The target is a YjcQ family protein from Lentibacillus.

Target sequence: MGFSRRKLRYSIIKEFDKGERPTHETFGVNQEDYVKFLRELQDDGYITGITFTKTSLLGRPRPTPLGEKYVDENSPLARSYRTAKELRDWIRL

Starting antibody Fv, heavy chain then light chain, each numbered sequentially: VH: EVQLVESGGGLVKPGGSLRLSCAASGYTFTYGRNHWVRQAPGKGLEWIGYIHLYSGSIHYNEKFKTRFTISVDKAKNSAYLQMNSLRAEDTAVYYCTRGERPGYYLVYWGQGTLVTVSS VL: DIQMTQSPSSLSASVGDRVTITCRASEDLELVLAWYQQKPGKVPKLLIYDASNLQTGVPSRFSGTGSGTDYTLTISSLQPEDVATYFCQQYDSDPDTFGQGTKLEIK

Predicted starting complex, target first:
């Protein structure tokens, strides 16, 4: 099952900016894909504050300036979501 | 200055295996994504997958996931594509490509290596 | 998978003509699209990324526009060296997918 990289990136950064601790279930993606995507987001410079262990994600994730810029540039495309299902449907292809 | 050179292509019979190599120069395999893309003779481009060099995560087009394996050897500044159970439809020029961090679009292309799968 | 459909499949034009090539995605991409040029016997070369950004070293006669599912590559004044096949690519979702190509010839 595919997902939009653009929409998932926006949603993750937005949740971290709000101080939330989402999981793969929040976005409707499998855990392996979610962890891979988070690693890439941090290494690409969109987010910071995660330590990846074999069994867990530690630390306090938050946007970088690049992540904040990305959210600002993509805000006109995203409307607030009322339910978790609406968010998952938007991300899913 | 950035160069990617593929090698290891050749003629192989159906069911066979080949290992393609991609040697990089003018650039160290530390950041960004290294992709494999193929082009059948006279046809379009087909994405095989990428490795995210810093994290080591690998993403495959599901079409190839069971038969093809992407890997990297950072010490040799090289990427590899192991292809197993080859079929006639795998006949193509195989390209090693690279984008710029953090992008996914493909900036640097090697010259390609031809794989021919024929009885 | 996101399907990419290019049109036309081929075209002939004269030196100096304005040429347009279109690419339609099966899903909304919102600018997550690139254009490539492949001259005969050569490897692909990136022209445009993120729908409208000109890659370094690409002549300014090339431009990209579009939004949503519909994107256009324009060559403002066709030159002899522009004989090539042109491909669009979406990179918003795995697997990355390419259009089938548009072969451009000179009359």

No binding has been measured for anything described here; every structure and every effect is a computed prediction.

The first design combines heavy-chain Arg33Tyr with light-chain Asp96Gln. In the parent sequence, Arg33 in CDR-H1 forms salt bridges with target Glu40 and Asp44, and Asp96 in CDR-L3 forms one with target Arg5. Arg33Tyr/Asp96Gln within the binding region of the binder is predicted to strongly disfavor binding to the target, so the parent sequence stays. The variant has no reliable modeled placement, so its contacts cannot be read. Both substitutions remove a charge that faces an opposite one, a likely cause, though the pair cannot be separated.

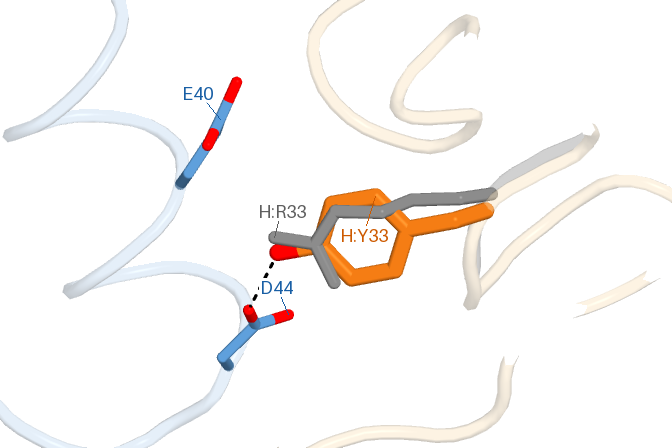
Heavy-chain Arg33Tyr, with the old side chain in gray, the new one in orange and target Glu40 and Asp44 in blue. Throughout, dashed lines are the polar contacts of just the one model drawn; the text follows the consensus of the predictions, so the two can differ.

The next design makes one substitution, light-chain Asp92Phe. Asp92, in CDR-L3, hydrogen-bonds to target Ser4 and packs against it, pairs backbone to backbone with Arg5, and reaches the backbone of Arg5 and Arg6 with its side chain. Asp92Phe is expected to weaken binding severely, and the parent sequence is kept. Again the model gives no dependable placement. Phe is bulkier and has neither the charge nor the hydrogen-bonding groups of Asp, which probably matters here.

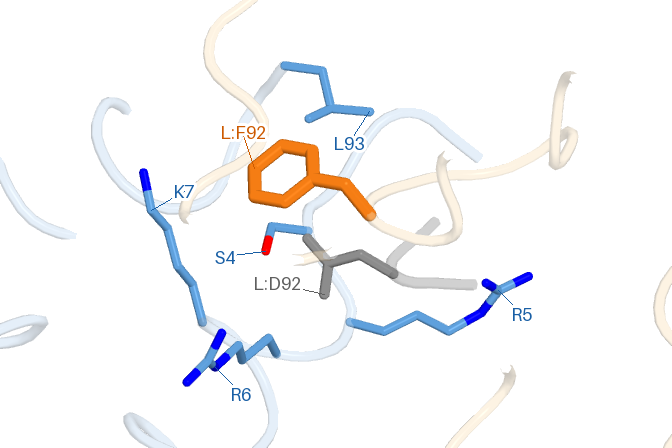
Light-chain Asp92Phe near target Ser4, Arg5, Arg6, Lys7 and Leu93.

Now heavy-chain Arg101Val joins light-chain Asp92Trp and Asp96Trp. Arg101, in CDR-H3, hydrogen-bonds through its side chain to the backbone of target Asp43; Asp92 has the contacts just described, and Asp96 holds its salt bridge with Arg5. The Arg101Val/Asp92Trp/Asp96Trp variant shows much poorer predicted binding, and the parent sequence is unchanged. No contacts can be assigned with confidence. Three polar or charged side chains become nonpolar or largely so, a plausible shared cause, but no single one can be blamed.

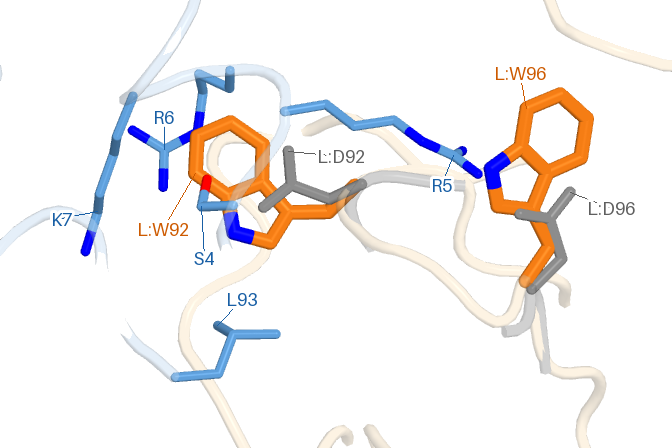
Light-chain Asp92Trp and Asp96Trp, laid onto the earlier design's pose, near target Ser4, Arg5, Arg6, Lys7 and Leu93.

Two CDR-H2 positions change together: heavy-chain Tyr50Phe and Ile58Phe. Tyr50 hydrogen-bonds to target Glu40 and packs on it, while Ile58 hydrogen-bonds to Lys36 through its own backbone. Entry Tyr50Phe/Ile58Phe — predicted effect: highly unfavorable for binding. The parent sequence remains. The interface cannot be modeled with confidence, so the contacts give no explanation, and the two substitutions cannot be told apart.

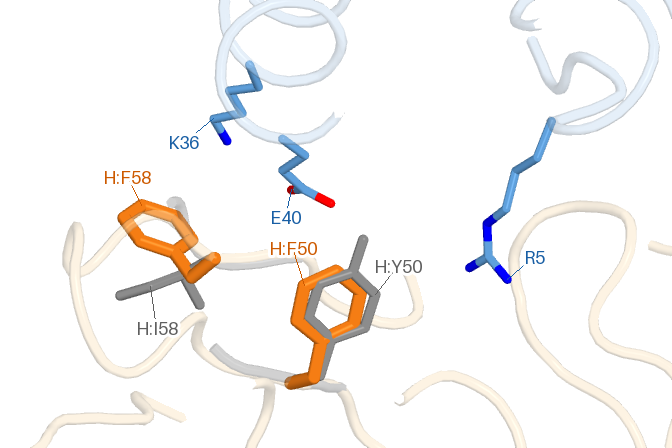
Heavy-chain Tyr50Phe and Ile58Phe, laid onto the earlier design's pose, near target Arg5, Lys36 and Glu40.

Heavy-chain Pro102Gly is tried alone. Pro102, in CDR-H3, packs on target Asp44 and Tyr46. The modeled complex suggests that Pro102Gly, versus the running best, tightens binding to the target, and it becomes the new parent sequence. Gly102 now hydrogen-bonds to Arg9 through its backbone, and Arg101 reaches the backbone of Asp44. In exchange, Ser57 loses its packing on Lys36 and its hydrogen bond to Glu40. Gly has a free backbone NH and more flexibility than Pro, which may help this loop settle.

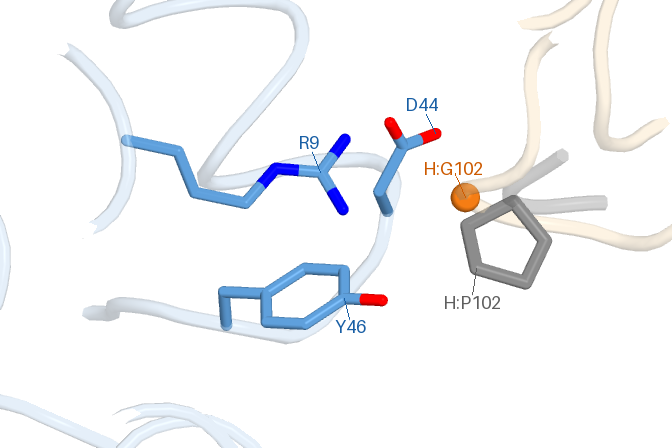
Heavy-chain Pro102Gly near target Arg9, Asp44 and Tyr46.

Next come heavy-chain Ser57Thr, in CDR-H2, and Glu100Lys, in CDR-H3. In this parent Ser57 makes only faint contact with target Lys36, Arg39 and Glu40, and Glu100 has no steady contact. Ser57Thr/Glu100Lys within the binding region of the binder is predicted to favor binding to the target, and both substitutions are carried forward. Thr57 packs on Lys36 and Glu40 and hydrogen-bonds to Glu40; Lys100 still touches nothing steadily. The extra methyl of Thr plausibly fills space while its hydroxyl stays available, but Lys100 cannot be excluded as a contributor.

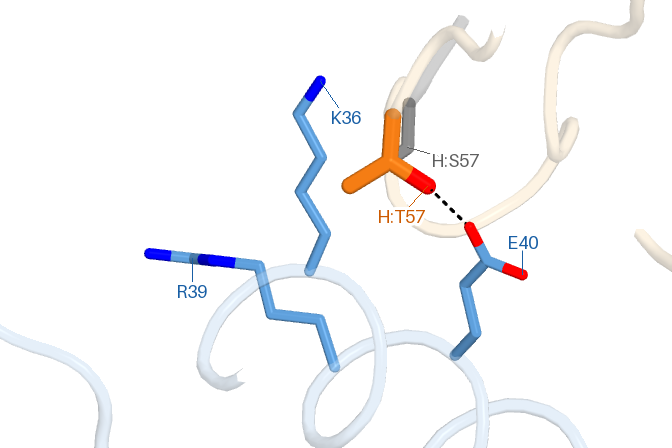
Heavy-chain Ser57Thr near target Lys36, Arg39 and Glu40.

Light-chain Glu30Val changes CDR-L1. Glu30 hydrogen-bonds to target Arg6 through its backbone and packs on Lys7. Glu30Val is expected to weaken binding, so the parent sequence stays. Val30 keeps the backbone hydrogen bond and packs on Arg6, Lys7 and Leu77, so local contact is not what is missing. A likelier reason is the loss of a negative charge beside a basic patch. Some heavy-chain packing, at Tyr50, His52 and His59, also disappears.

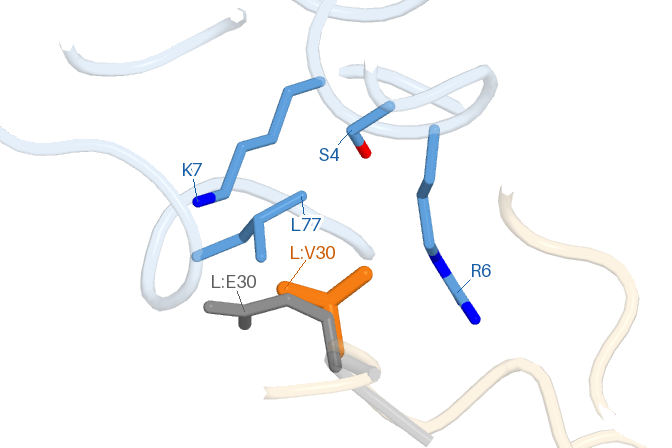
Light-chain Glu30Val near target Ser4, Arg6, Lys7 and Leu77.

Heavy-chain Ile58Pro is combined with light-chain Asp94Thr and Asp96Gly. Ile58 supplies its backbone hydrogen bond to target Lys36, and the two CDR-L3 acids both form salt bridges with Arg5. The Ile58Pro/Asp94Thr/Asp96Gly variant shows much poorer predicted binding, and the parent sequence holds. The modeled arrangement is too uncertain to read. Removing both acids that face Arg5 is a reasonable suspect, yet Pro, which lacks a backbone NH, could also contribute.

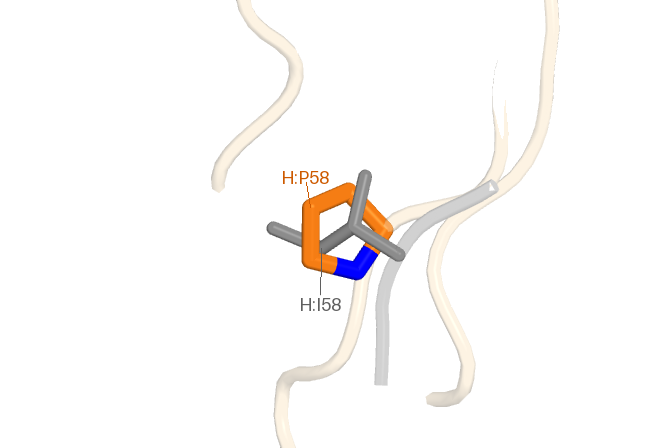
Heavy-chain Ile58Pro, laid onto the earlier design's pose, with no target residue close enough to be drawn.

Light-chain Asp94Glu then tests the same CDR-L3 position alone, where Asp94 forms a salt bridge with target Arg5. Entry Asp94Glu — predicted effect: favorable for binding. Glu94 enters the parent sequence. It makes the same salt bridge with Arg5, so the charge is preserved on a side chain one carbon longer. The contacts themselves do not show why this is better.

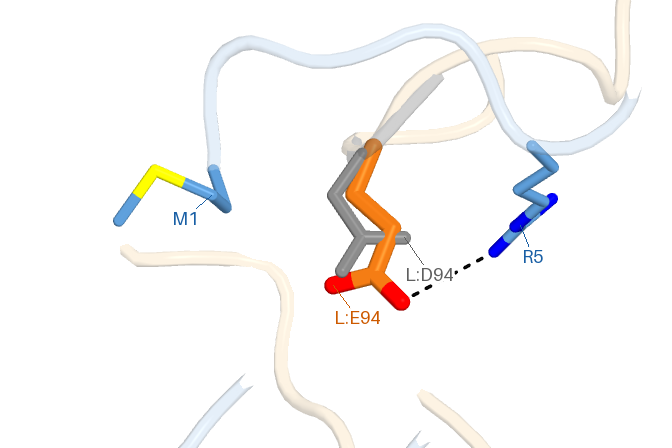
Light-chain Asp94Glu near target Met1 and Arg5.

The following design joins heavy-chain Tyr54Pro and Gly103Ala to light-chain Val32Asp. Tyr54, in CDR-H2, packs on target Asp43; Gly103, in CDR-H3, has no steady contact; Val32, in CDR-L1, packs on Arg6. The modeled complex suggests that Tyr54Pro/Gly103Ala/Val32Asp, versus the running best, tightens binding to the target, and all three are kept. Pro54 still packs on Asp43 and Ala103 remains without contact. Asp32 adds a salt bridge with Arg6, and light-chain Asp50 gains another. The new acid opposite Arg6 is the clearest candidate for the gain, though the trio is not separated.

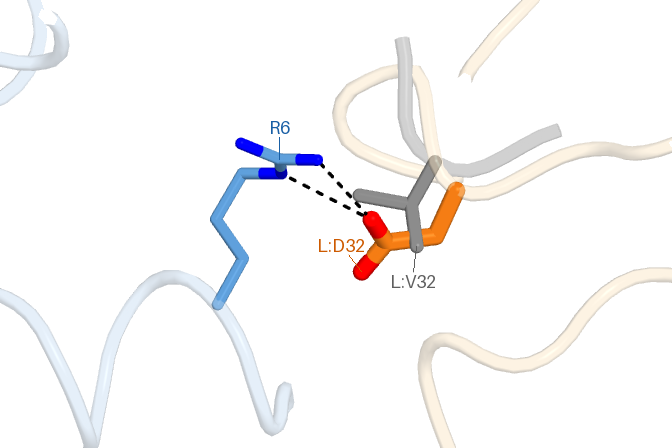
Light-chain Val32Asp near target Arg6.

Heavy-chain Gly56Leu, in CDR-H2, is paired with Arg101Gln, in CDR-H3. Gly56 has no steady contact, while Arg101 hydrogen-bonds through its side chain to the backbone of target Asp43 and packs on Asp44. Gly56Leu/Arg101Gln within the binding region of the binder is predicted to favor binding to the target, and the pair joins the parent sequence. Gln101 reproduces both contacts of Arg101, and Leu56 touches nothing steadily. Light-chain Glu27 now packs on Leu93 and Glu94 on Arg5, but the contacts do not clearly explain the improvement.

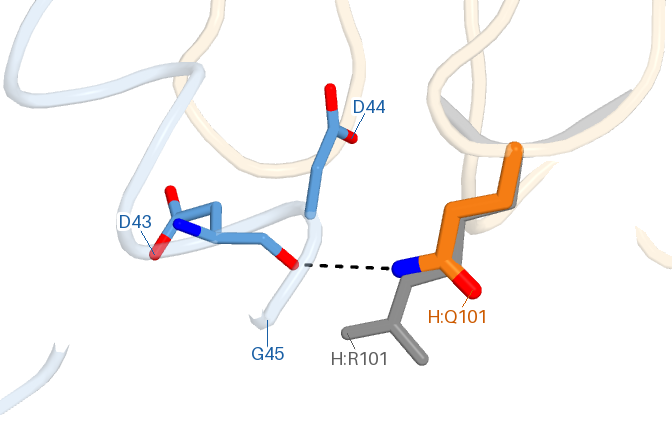
Heavy-chain Arg101Gln near target Asp43, Asp44 and Gly45.

Three CDR-L3 substitutions come together: light-chain Tyr91Phe, Asp92Asn and Asp96Tyr. Tyr91 hydrogen-bonds to target Arg5 through its backbone; Asp92 engages Ser4, Arg5 and Arg6; Asp96 forms its salt bridge with Arg5. Tyr91Phe/Asp92Asn/Asp96Tyr is expected to weaken binding, and the parent sequence is retained. Phe91 keeps its backbone bond. Asn92 keeps its packing on Ser4 and its backbone pairing with Arg5, but loses its hydrogen bonds to Ser4 and the Arg6 backbone. Tyr96 only grazes Arg5. Two lost negative charges near basic residues may account for this, without showing which matters more.

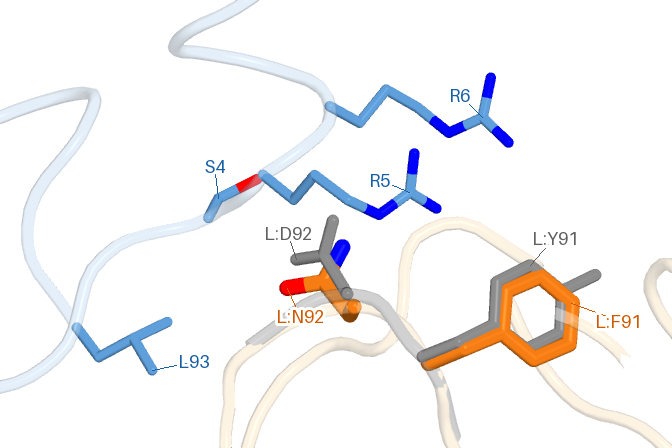
Light-chain Tyr91Phe and Asp92Asn near target Ser4, Arg5, Arg6 and Leu93.

Heavy-chain Tyr50Phe returns, now with Pro54Ala. Tyr50 hydrogen-bonds to target Glu40 and packs on it; Pro54 packs on Asp43. The Tyr50Phe/Pro54Ala variant shows essentially unchanged predicted binding, and the parent sequence is not replaced. Phe50 makes only slight contact with Arg5 and Glu40, while Ala54 still packs on Asp43. His59 gains packing on Glu40, which may partly compensate for the lost hydroxyl.

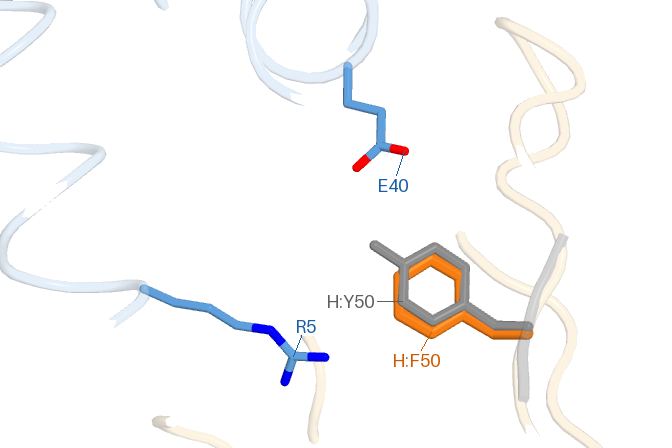
Heavy-chain Tyr50Phe near target Arg5 and Glu40.

Heavy-chain Tyr50Val follows alone, replacing the same Tyr and its contacts with target Glu40. Entry Tyr50Val — predicted effect: highly unfavorable for binding. The parent sequence stands. Val50 has no steady contact, and Arg33 loses its salt bridge with Glu40. Since Phe50 is tolerated in the preceding pair, the missing aromatic bulk is a likelier reason than the missing hydroxyl alone.

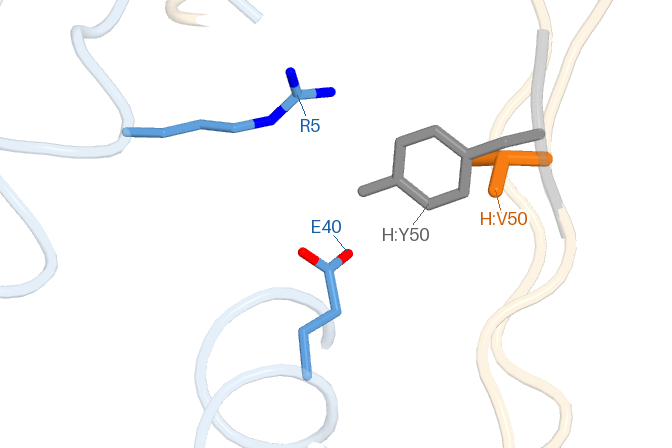
Heavy-chain Tyr50Val near target Arg5 and Glu40.

Heavy-chain Arg33Ser is combined with His59Asn. Arg33 forms salt bridges with target Glu40 and Asp44, despite lying close to the like-charged Arg9; His59, in CDR-H2, packs on Lys36 and hydrogen-bonds to Glu40. The modeled complex suggests that Arg33Ser/His59Asn, versus the running best, greatly loosens binding to the target, and neither is adopted. Ser33 has no steady contact, whereas Asn59 keeps the hydrogen bond to Glu40. The lost positive charge at 33 is therefore the more likely problem, although the pair is not separated.

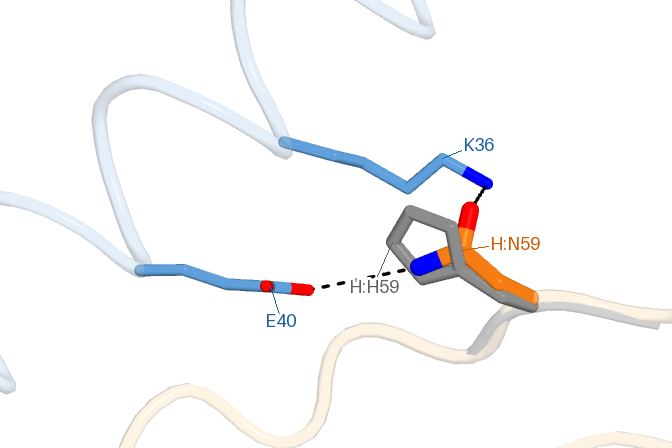
Heavy-chain His59Asn near target Lys36 and Glu40.

Heavy-chain Tyr50Asn is joined by light-chain Ser93Ala. Tyr50 has its contacts with target Glu40; Ser93, in CDR-L3, hydrogen-bonds through its side chain to the backbone of Phe3 and packs on Leu93. Tyr50Asn/Ser93Ala within the binding region of the binder is predicted to disfavor binding to the target, leaving the parent sequence in place. Asn50 makes no steady contact, and Ala93 keeps only the packing on Leu93. Lost aromatic bulk and a lost hydroxyl are both plausible causes.

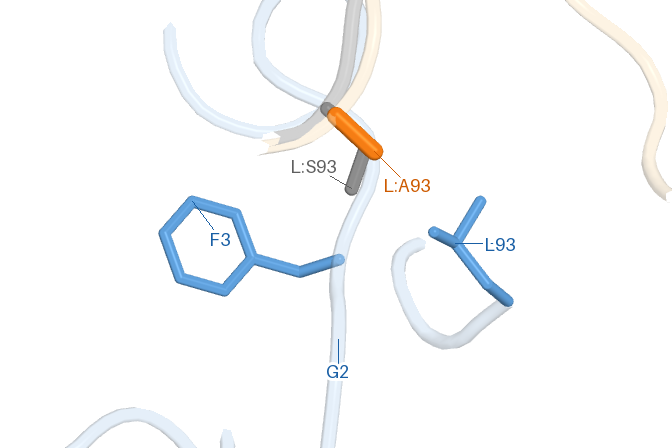
Light-chain Ser93Ala near target Gly2, Phe3 and Leu93.

Heavy-chain Arg33Trp accompanies Ile58Leu. Arg33 again supplies the salt bridges with target Glu40 and Asp44, and Ile58 the backbone hydrogen bond to Lys36. Arg33Trp/Ile58Leu is expected to weaken binding severely, and the parent sequence is kept. Leu58 retains its hydrogen bond, but Trp33 only brushes Asp44, and Tyr50 loses its contacts with Glu40. An uncharged ring probably cannot replace Arg beside these acids, though Leu58 is not cleared.

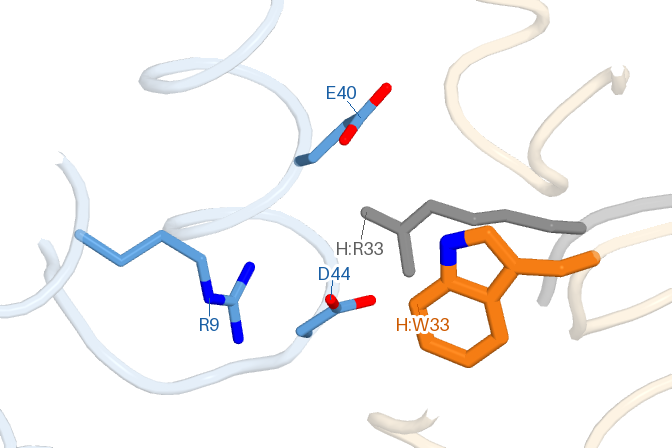
Heavy-chain Arg33Trp near target Arg9, Glu40 and Asp44.

Heavy-chain Thr57Asn is made alone. Thr57 packs on target Lys36, Arg39 and Glu40 and hydrogen-bonds to Glu40. The Thr57Asn variant shows roughly unchanged predicted binding, and the parent sequence remains as it was. Asn57 keeps the hydrogen bond to Glu40 and its packing on Lys36, and its side chain adds a hydrogen bond to the Lys36 backbone. Tyr50, His52 and His59 each lose some packing, so gains and losses may roughly cancel.

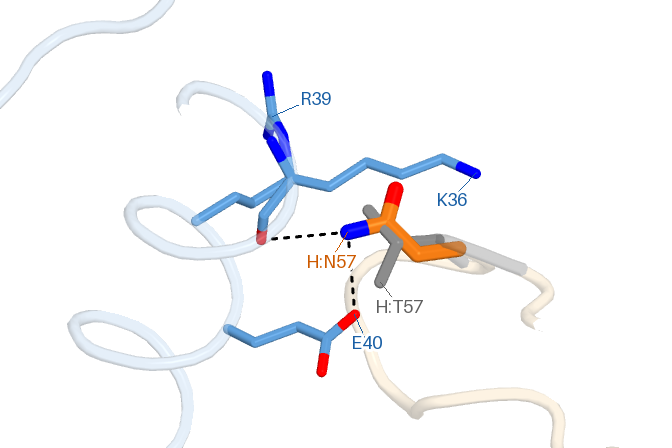
Heavy-chain Thr57Asn near target Lys36, Arg39 and Glu40.

The best design is thus the parent sequence last updated by Gly56Leu/Arg101Gln, and it is predicted to bind far better than the starting antibody. It carries heavy-chain Tyr54Pro, Gly56Leu, Ser57Thr, Glu100Lys, Arg101Gln, Pro102Gly and Gly103Ala, with light-chain Val32Asp and Asp94Glu.

Final sequence: VH: EVQLVESGGGLVKPGGSLRLSCAASGYTFTYGRNHWVRQAPGKGLEWIGYIHLPSLTIHYNEKFKTRFTISVDKAKNSAYLQMNSLRAEDTAVYYCTRGKQGAYYLVYWGQGTLVTVSS VL: DIQMTQSPSSLSASVGDRVTITCRASEDLELDLAWYQQKPGKVPKLLIYDASNLQTGVPSRFSGTGSGTDYTLTISSLQPEDVATYFCQQYDSEPDTFGQGTKLEIK

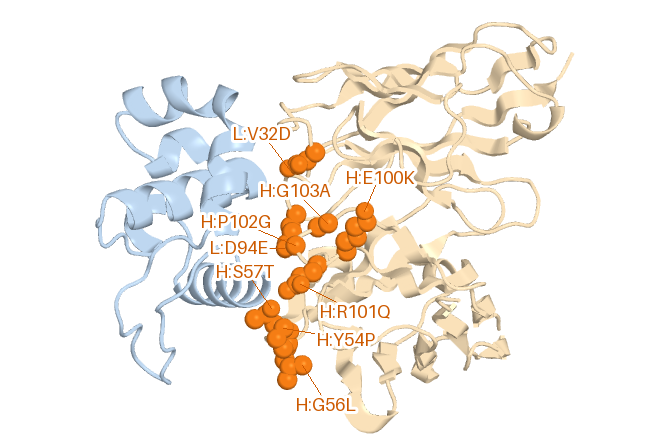
The whole final complex, with the target in pale blue, the binder in pale orange and the side chains that differ from the start as orange spheres.

Taken together, the predictions favor a binder that matches two charged surfaces. Against the target's basic Arg5, Arg6 and Lys7, the light chain wants acids. Glu is preferred to Asp at 94, and Glu30 outperforms Val. Asp92 should stay: Phe alone is predicted to be very harmful, and Trp and Asn appear only in losing combinations. Asp96 also looks worth keeping, though every replacement there comes with other changes. Asp32 is promising on the same terms, since it arrives within a favorable trio.

Against the acidic Glu40 and Asp44, the heavy chain wants Arg at 33; Tyr, Ser and Trp all coincide with large predicted losses, each alongside another substitution. Position 50 wants an aromatic ring: Val alone is strongly unfavorable, while Phe is tolerated in one pair but not in the earlier one with Ile58Phe. Position 57 suits a small polar side chain, with Thr and Asn about equal. Gly is favored over Pro at 102, and Gln serves at 101. At 54, compact Pro or Ala still packs on Asp43. Ile58 is best left alone until its replacements are tested singly. Above all, the predictions advise against trading the light chain's acids for neutral or bulky aromatic side chains, or Arg33 for an uncharged one.